Client: My target is large ribosomal subunit protein uL22 from the Patescibacteria group. The site is a helical stretch and the loop after it, and my binder is a nanobody.

Target: MAFEAKLKYLRISPRKVRLVADLVRGKKADEAQAILGFTVKRACLPVLKLLNSALANAKDVAQKDGSTLFISKITVDEGPTLKRILPRAKGKADRMMKRSSHITLVLDEKWPETEKVKKSKKVLNKKEESVVTDGENK

Starting binder: EVQLVESGGGLVQTGDSLRLSCAASGSTSSFFGVAWFRQAPGKQRELVARVIGDGSPEYADFAKVRFTISRDTAKQTVYLQMSSLRPEDTAVYYCAVYAKGDFYWGQGTQVTVSS

Predicted structure:
Amino acid sequence: MAFEAKLKYLRISPRKVRLVADLVRGKKADEAQAILGFTVKRACLPVLKLLNSALANAKDVAQKDGSTLFISKITVDEGPTLKRILPRAKGKADRMMKRSSHITLVLDEKWPETEKVKKSKKVLNKKEESVVTDGENK
Amino acid sequence: EVQLVESGGGLVQTGDSLRLSCAASGSTSSFFGVAWFRQAPGKQRELVARVIGDGSPEYADFAKVRFTISRDTAKQTVYLQMSSLRPEDTAVYYCAVYAKGDFYWGQGTQVTVSS
Repeated sequence: MAFEAKLKYLRISPRKVRLVADLVRGKKADEAQAILGFTVKRACLPVLKLLNSALANAKDVAQKDGSTLFISKITVDEGPTLKRILPRAKGKADRMMKRSSHITLVLDEKWPETEKVKKSKKVLNKKEESVVTDGENK
Repeated sequence: EVQLVESGGGLVQTGDSLRLSCAASGSTSSFFGVAWFRQAPGKQRELVARVIGDGSPEYADFAKVRFTISRDTAKQTVYLQMSSLRPEDTAVYYCAVYAKGDFYWGQGTQVTVSS
């Protein structure tokens, strides 16, 4: 079961927001909260609030606590760009680009198996577990 | 409910060392994150050091060489060892932890470094 929250028109550039999103993608919700709360970057507070909103949705809809949820998806899309002309002393006026971002965050109840960095010790999945070639060796 | 009490602050001279302690009470849960922040008068609060999960300690640039964050899980205590103190390190130092979905902050301890 997935729980989603979106934040649109965040006045922080997508590049800066993606740096924060990368820190928490795939993390458990509790760990992500700690990372965001202890990271001093402009985009951390908005992303933390978005995560809390998704957690509140999970609690309201399915009475799930954040201890069993993880961030299965967090995407940052480019929002509208405002172009402003700043008055400068002497010379030509500069153009400022005020970029914005749209963030989508999805919580899921199960850890995605593709996120596990399991060493491929998968030896036991081998047919060799059946060393029947020797028969019985009591 | 977690309660944090900082101690170890005080007035010291340039070049001195000081160890701040942050004792946690009111919970038996382990902390997912611990951090130290500082705030000088008229300045923004800034991170000094943190440890999140089982990760390595992370430090602000001014602290990388001179400060060490550590913790004693048996005592549920977080430490900040500060060495080669300078007048610019004068600030109120705050302990923070993340546990059980919430952030907890201490009241702060004053560190004053005189010339």

Consultant: Every structure and outcome here is computed, with no assay behind it. Numbering is sequential along each chain, not an antibody scheme. Each design is compared with the best so far, the baseline, which starts without a reliable pose on the target.

Client: How do Gly33Gln in CDR1 and Tyr98Trp in CDR3 affect recognition of the target?

Consultant: Predicted recognition suffers. One adds a polar side chain and the other enlarges a ring, but neither binder docks convincingly, so contacts cannot explain the loss.

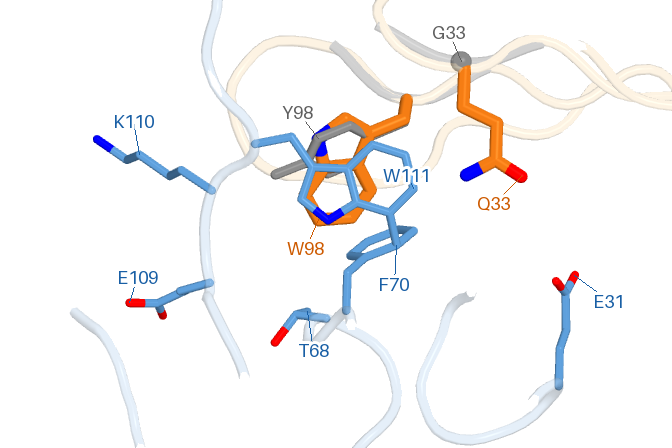
Gly33Gln and Tyr98Trp with target Glu31, Phe70 and Trp111, showing old side chains in gray, new ones in orange and target residues in blue. The close-ups each come from a single predicted structure, whose polar contacts are dashed; the text goes by what most predictions agree on, which may be fewer bonds.

Client: Do Arg50Gln in CDR2 and Phe103Leu in CDR3 push affinity up or down?

Consultant: Down, the prediction says. A positive charge and an aromatic ring go together, and with the pose still uncertain I cannot blame either alone.

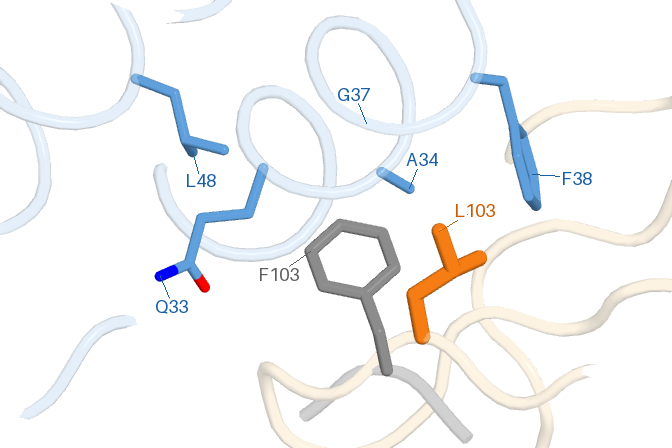
Phe103Leu with target Gln33, Ala34, Gly37 and Phe38.

Client: What is your verdict on Gly101Ile in CDR3?

Consultant: Unfavourable; predicted binding falls. A branched, hydrophobic side chain may restrict the loop, though no dependable pose supports that guess.

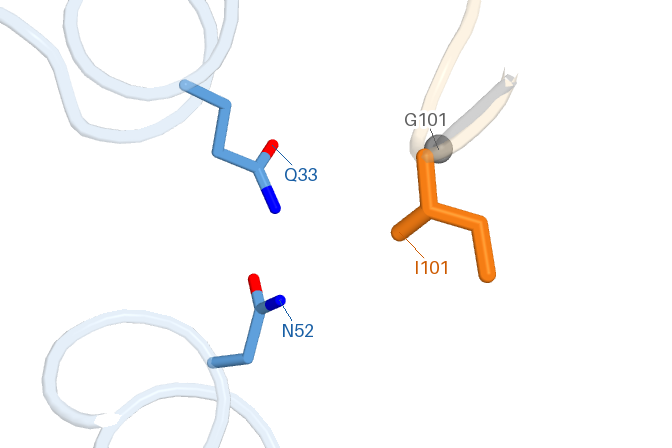
Gly101Ile with target Gln33 and Asn52.

Client: Does Arg50Lys make a weaker binder?

Consultant: Yes, weaker as modelled. Lysine keeps the charge but offers fewer hydrogen bond donors. The docking is too uncertain to say whether that matters.

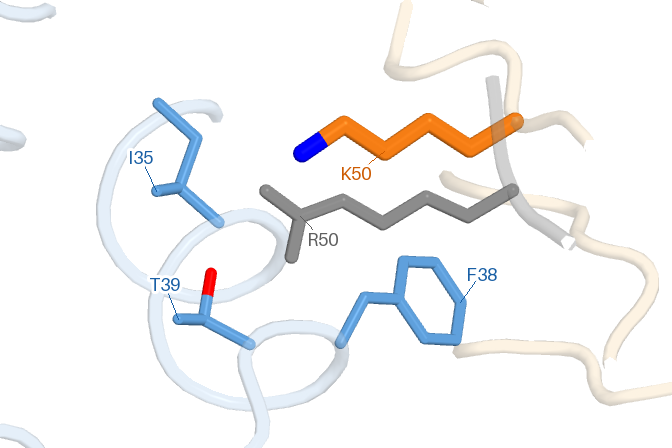
Arg50Lys with target Ile35, Phe38 and Thr39.

Client: What does Gly101Gln do for recognition?

Consultant: Computed recognition looks essentially the same. Glycine's contacts are unknown, and glutamine makes no lasting contact with the target, so the mutation is not kept.

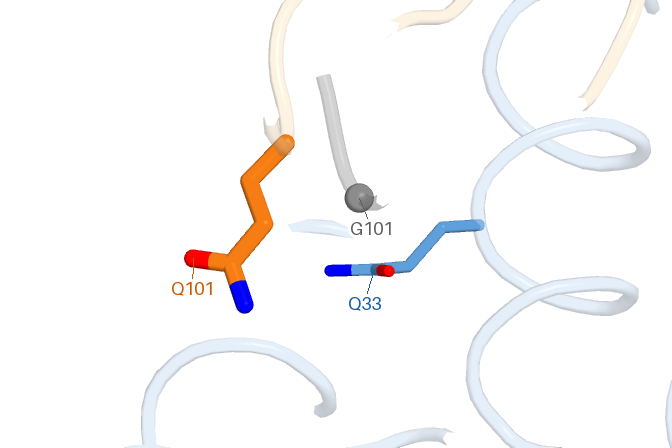
Gly101Gln with target Gln33.

Client: Which way does Gly101Asp move affinity?

Consultant: Neither way, in the prediction. Aspartate only grazes target Gln33. Position 101 seems to tolerate these polar side chains better than isoleucine, without profiting from them.

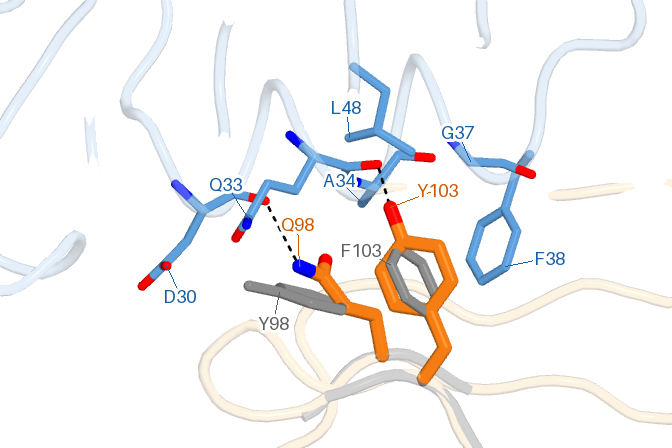
Tyr98Gln and Phe103Tyr with target Asp30, Gln33, Ala34 and Phe38.

Client: How would you judge Gly33Ala with Tyr98Trp?

Consultant: Unfavourably; modelled binding drops, with no trustworthy contacts before or after. Tyr98Trp recurs in a losing pair, which casts suspicion on it without isolating it.

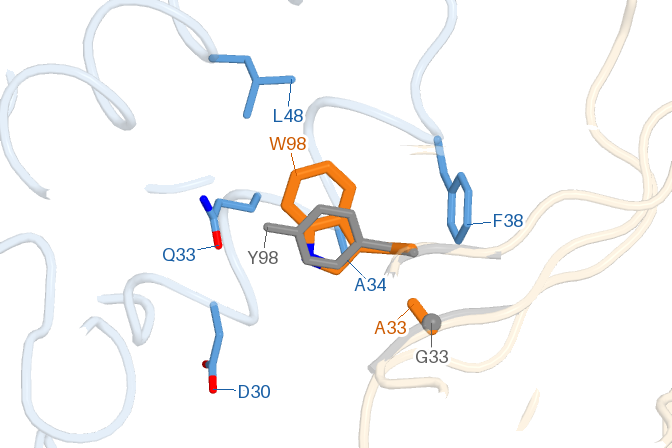
Gly33Ala and Tyr98Trp with target Asp30, Gln33, Ala34 and Phe38.

Client: May I check the order? Between Gly101Gln and that pair comes Tyr98Gln with Phe103Tyr, and Gly101Asp follows them both. Does Tyr98Gln with Phe103Tyr weaken the binder?

Consultant: Yes, it is predicted to be weaker. CDR3 loses a ring at 98 and gains a hydroxyl at 103, with no credible pose to explain the result. Gly101Asp, in its place after both pairs, leaves predicted binding level, so the starting binder remains the baseline.

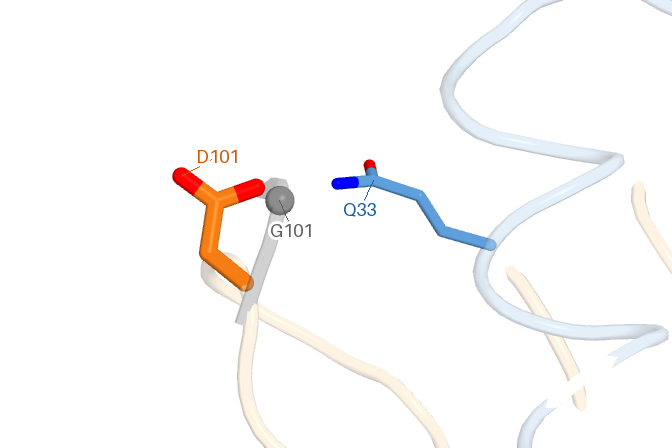
Gly101Asp with target Gln33.

Client: Could you help me understand how Arg50Ser with Tyr98Val affects recognition?

Consultant: Predicted recognition hardly moves. Both side chains shrink, but the binder is poorly placed before and after, so this says little about whether either is dispensable.

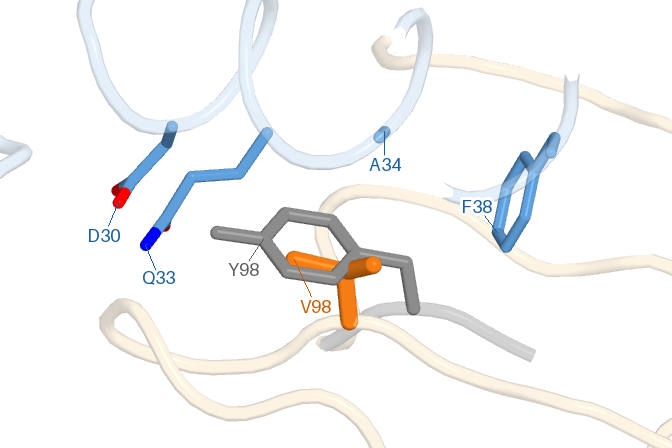
Tyr98Val with target Asp30, Gln33, Ala34 and Phe38.

Client: Does Ile52Tyr in CDR2 send affinity up or down?

Consultant: Down, as computed. A long aromatic side chain may fit less well than compact isoleucine, but there are no firm contacts to confirm it.

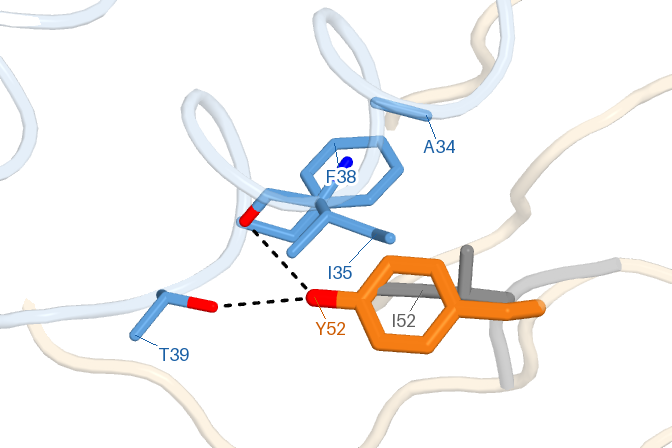
Ile52Tyr with target Ala34, Ile35, Phe38 and Thr39.

Client: Your verdict on Tyr98Trp with Phe103His?

Consultant: Unfavourable; expected binding declines, and the pose stays unresolved. One ring grows while the other becomes smaller and more polar. Tryptophan is again suspect, but again has company.

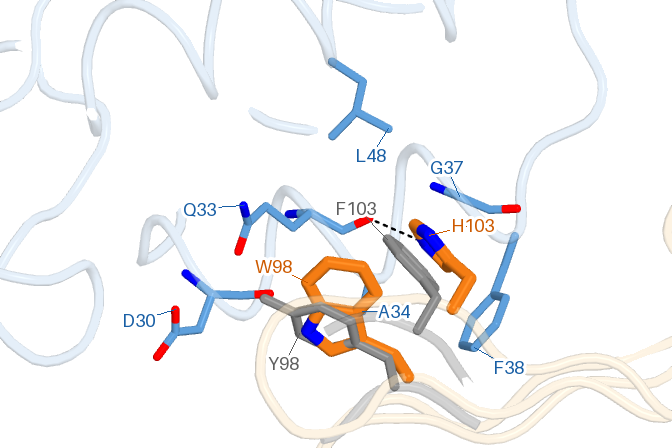
Tyr98Trp and Phe103His with target Asp30, Gln33, Gly37 and Phe38.

Client: Does Gly33Tyr make a weaker binder?

Consultant: No, a far stronger one in the prediction, and it becomes the baseline. Where glycine leaves the docking uncertain, binder Tyr33 hydrogen bonds to target Asp30 and rests against Asp30, Glu31 and Ala34. Its ring plausibly supplies a broad surface for the helix, while its hydroxyl suits the acidic patch.

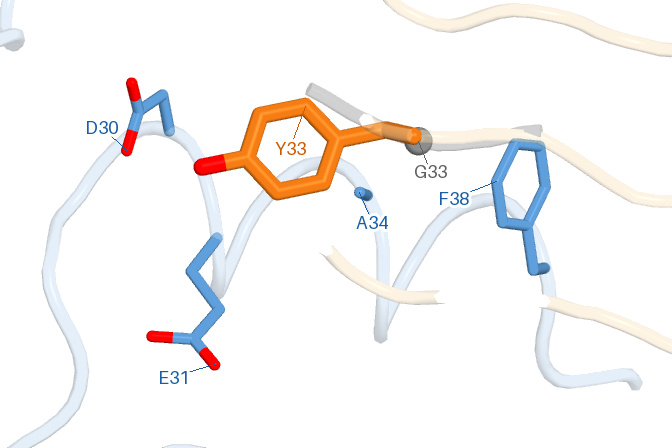
Gly33Tyr with target Asp30, Glu31, Ala34 and Phe38.

Client: On that baseline, how does Tyr98Asn affect recognition?

Consultant: Predicted recognition suffers badly. Binder Tyr98 lies against target Asp30, Gln33 and Ala34 and hydrogen bonds to Gln33; with asparagine, the binder no longer docks reliably. Asparagine can form hydrogen bonds too, so the likely loss is the ring's reach and packing. Tyr98 stays.

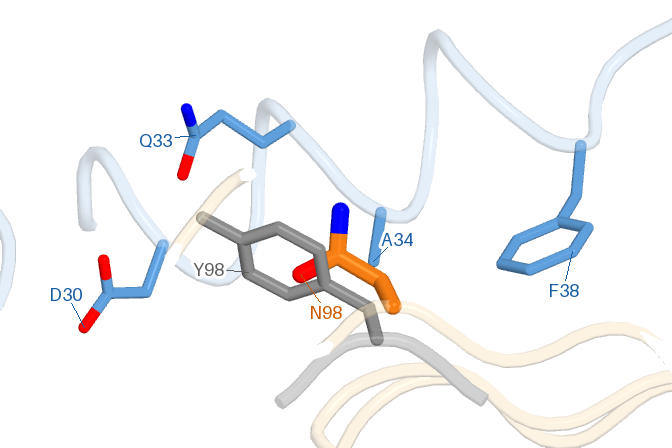
Tyr98Asn with target Asp30, Gln33, Ala34 and Phe38.

Client: Do Phe32Val in CDR1 and Val97Ala in CDR3 raise or lower affinity?

Consultant: They raise predicted affinity greatly, and both join the baseline. Binder Phe32 has no stable contact, whereas Val32 sits against target Asp30 and Glu31. Position 97 just brushes target Phe38 either way.

The pose also shifts. Binder Tyr33 leaves target Glu31 and gains Ile35 and Phe38, and binder Trp105 reaches Phe38 too. Binder Ala35 loses its contact with Phe38, and binder Arg50 its hydrogen bond to target Thr39. Smaller side chains may let the aromatic rings settle better on the helix, but neither mutation can take the credit alone.

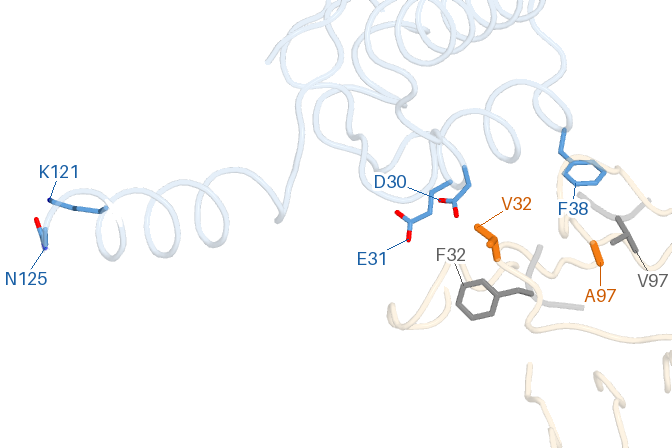
Phe32Val and Val97Ala with target Asp30, Glu31 and Phe38.

Client: What verdict would you give Ala96Tyr in CDR3?

Consultant: Very unfavourable; computed binding falls sharply. Binder Ala96 nestles against target Phe38, and with tyrosine there is no longer a clear pose. The ring probably crowds the space Phe38 needs, so alanine stays.

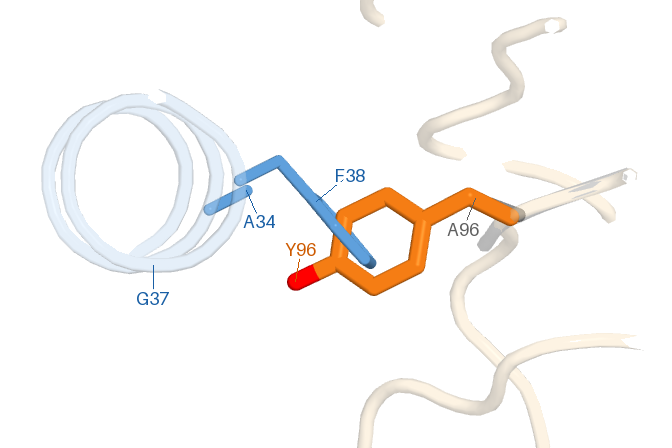
Ala96Tyr with target Ala34, Gly37 and Phe38.

Client: Does Gly53Arg in CDR2 weaken the binder?

Consultant: No, predicted binding is about unchanged, and the baseline stands. Glycine scarcely reaches target Glu31, while arginine leans on it and forms salt bridges with Asp30 and Glu31. However, it also approaches positively charged target Lys28, and the pose shifts. Repulsion and the cost of shedding water may cancel the gain.

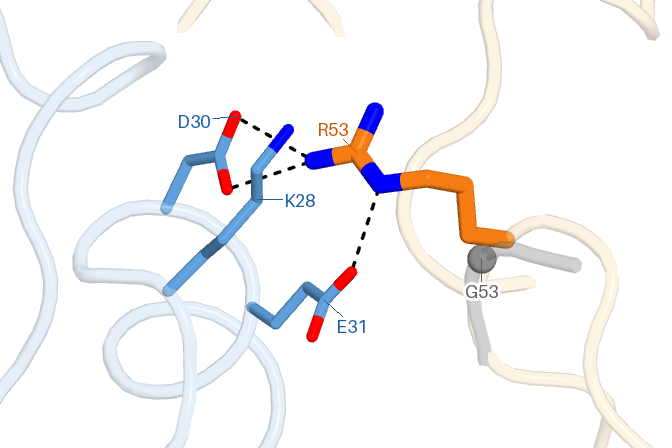
Gly53Arg with target Lys28, Asp30 and Glu31.

Client: Which design comes out best overall?

Consultant: The one carrying Phe32Val, Gly33Tyr and Val97Ala. Its predicted binding is far better than the starting binder's, with moderate confidence in the interface.

Final binder: EVQLVESGGGLVQTGDSLRLSCAASGSTSSFVYVAWFRQAPGKQRELVARVIGDGSPEYADFAKVRFTISRDTAKQTVYLQMSSLRPEDTAVYYCAAYAKGDFYWGQGTQVTVSS

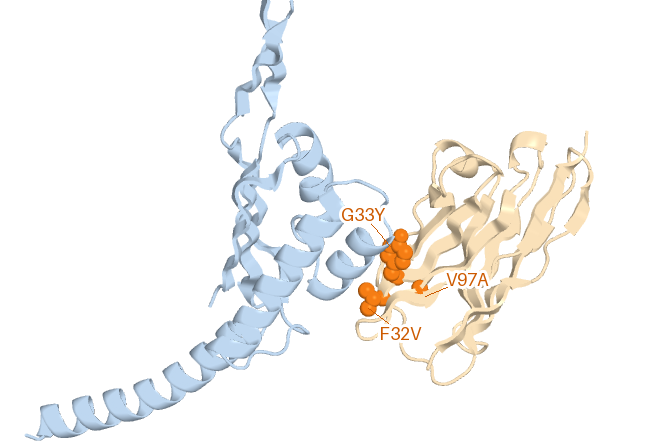
The final complex, with the target pale blue, the binder pale orange and side chains differing from the start as orange spheres.

Client: So what does this target want from a binder?

Consultant: The predictions favor aromatic and hydrophobic packing along its helix. Target Phe38 is surrounded by binder Tyr33, Ala96 and Phe103, plus framework residues Phe37 and Trp105. Tyr33 also covers target Ala34 and Ile35, and Phe103 covers target Gln33, Ala34 and Gly37. Keep tyrosine at binder position 98 for its packing and its hydrogen bond to target Gln33. Compact hydrophobic side chains complete the interface: binder Val32 against target Asp30 and Glu31, and binder Ile52 against Glu31 and Ile35. Keep Ala97 with Val32, since their benefit is seen only together.

The predictions argue most strongly against a bulky ring at binder position 96 and a short polar side chain at 98. Isoleucine at 101, tyrosine at 52 and lysine at 50 also fare poorly, though only where the pose is uncertain. New salt bridges from position 53, close to target Lys28, bring no predicted advantage.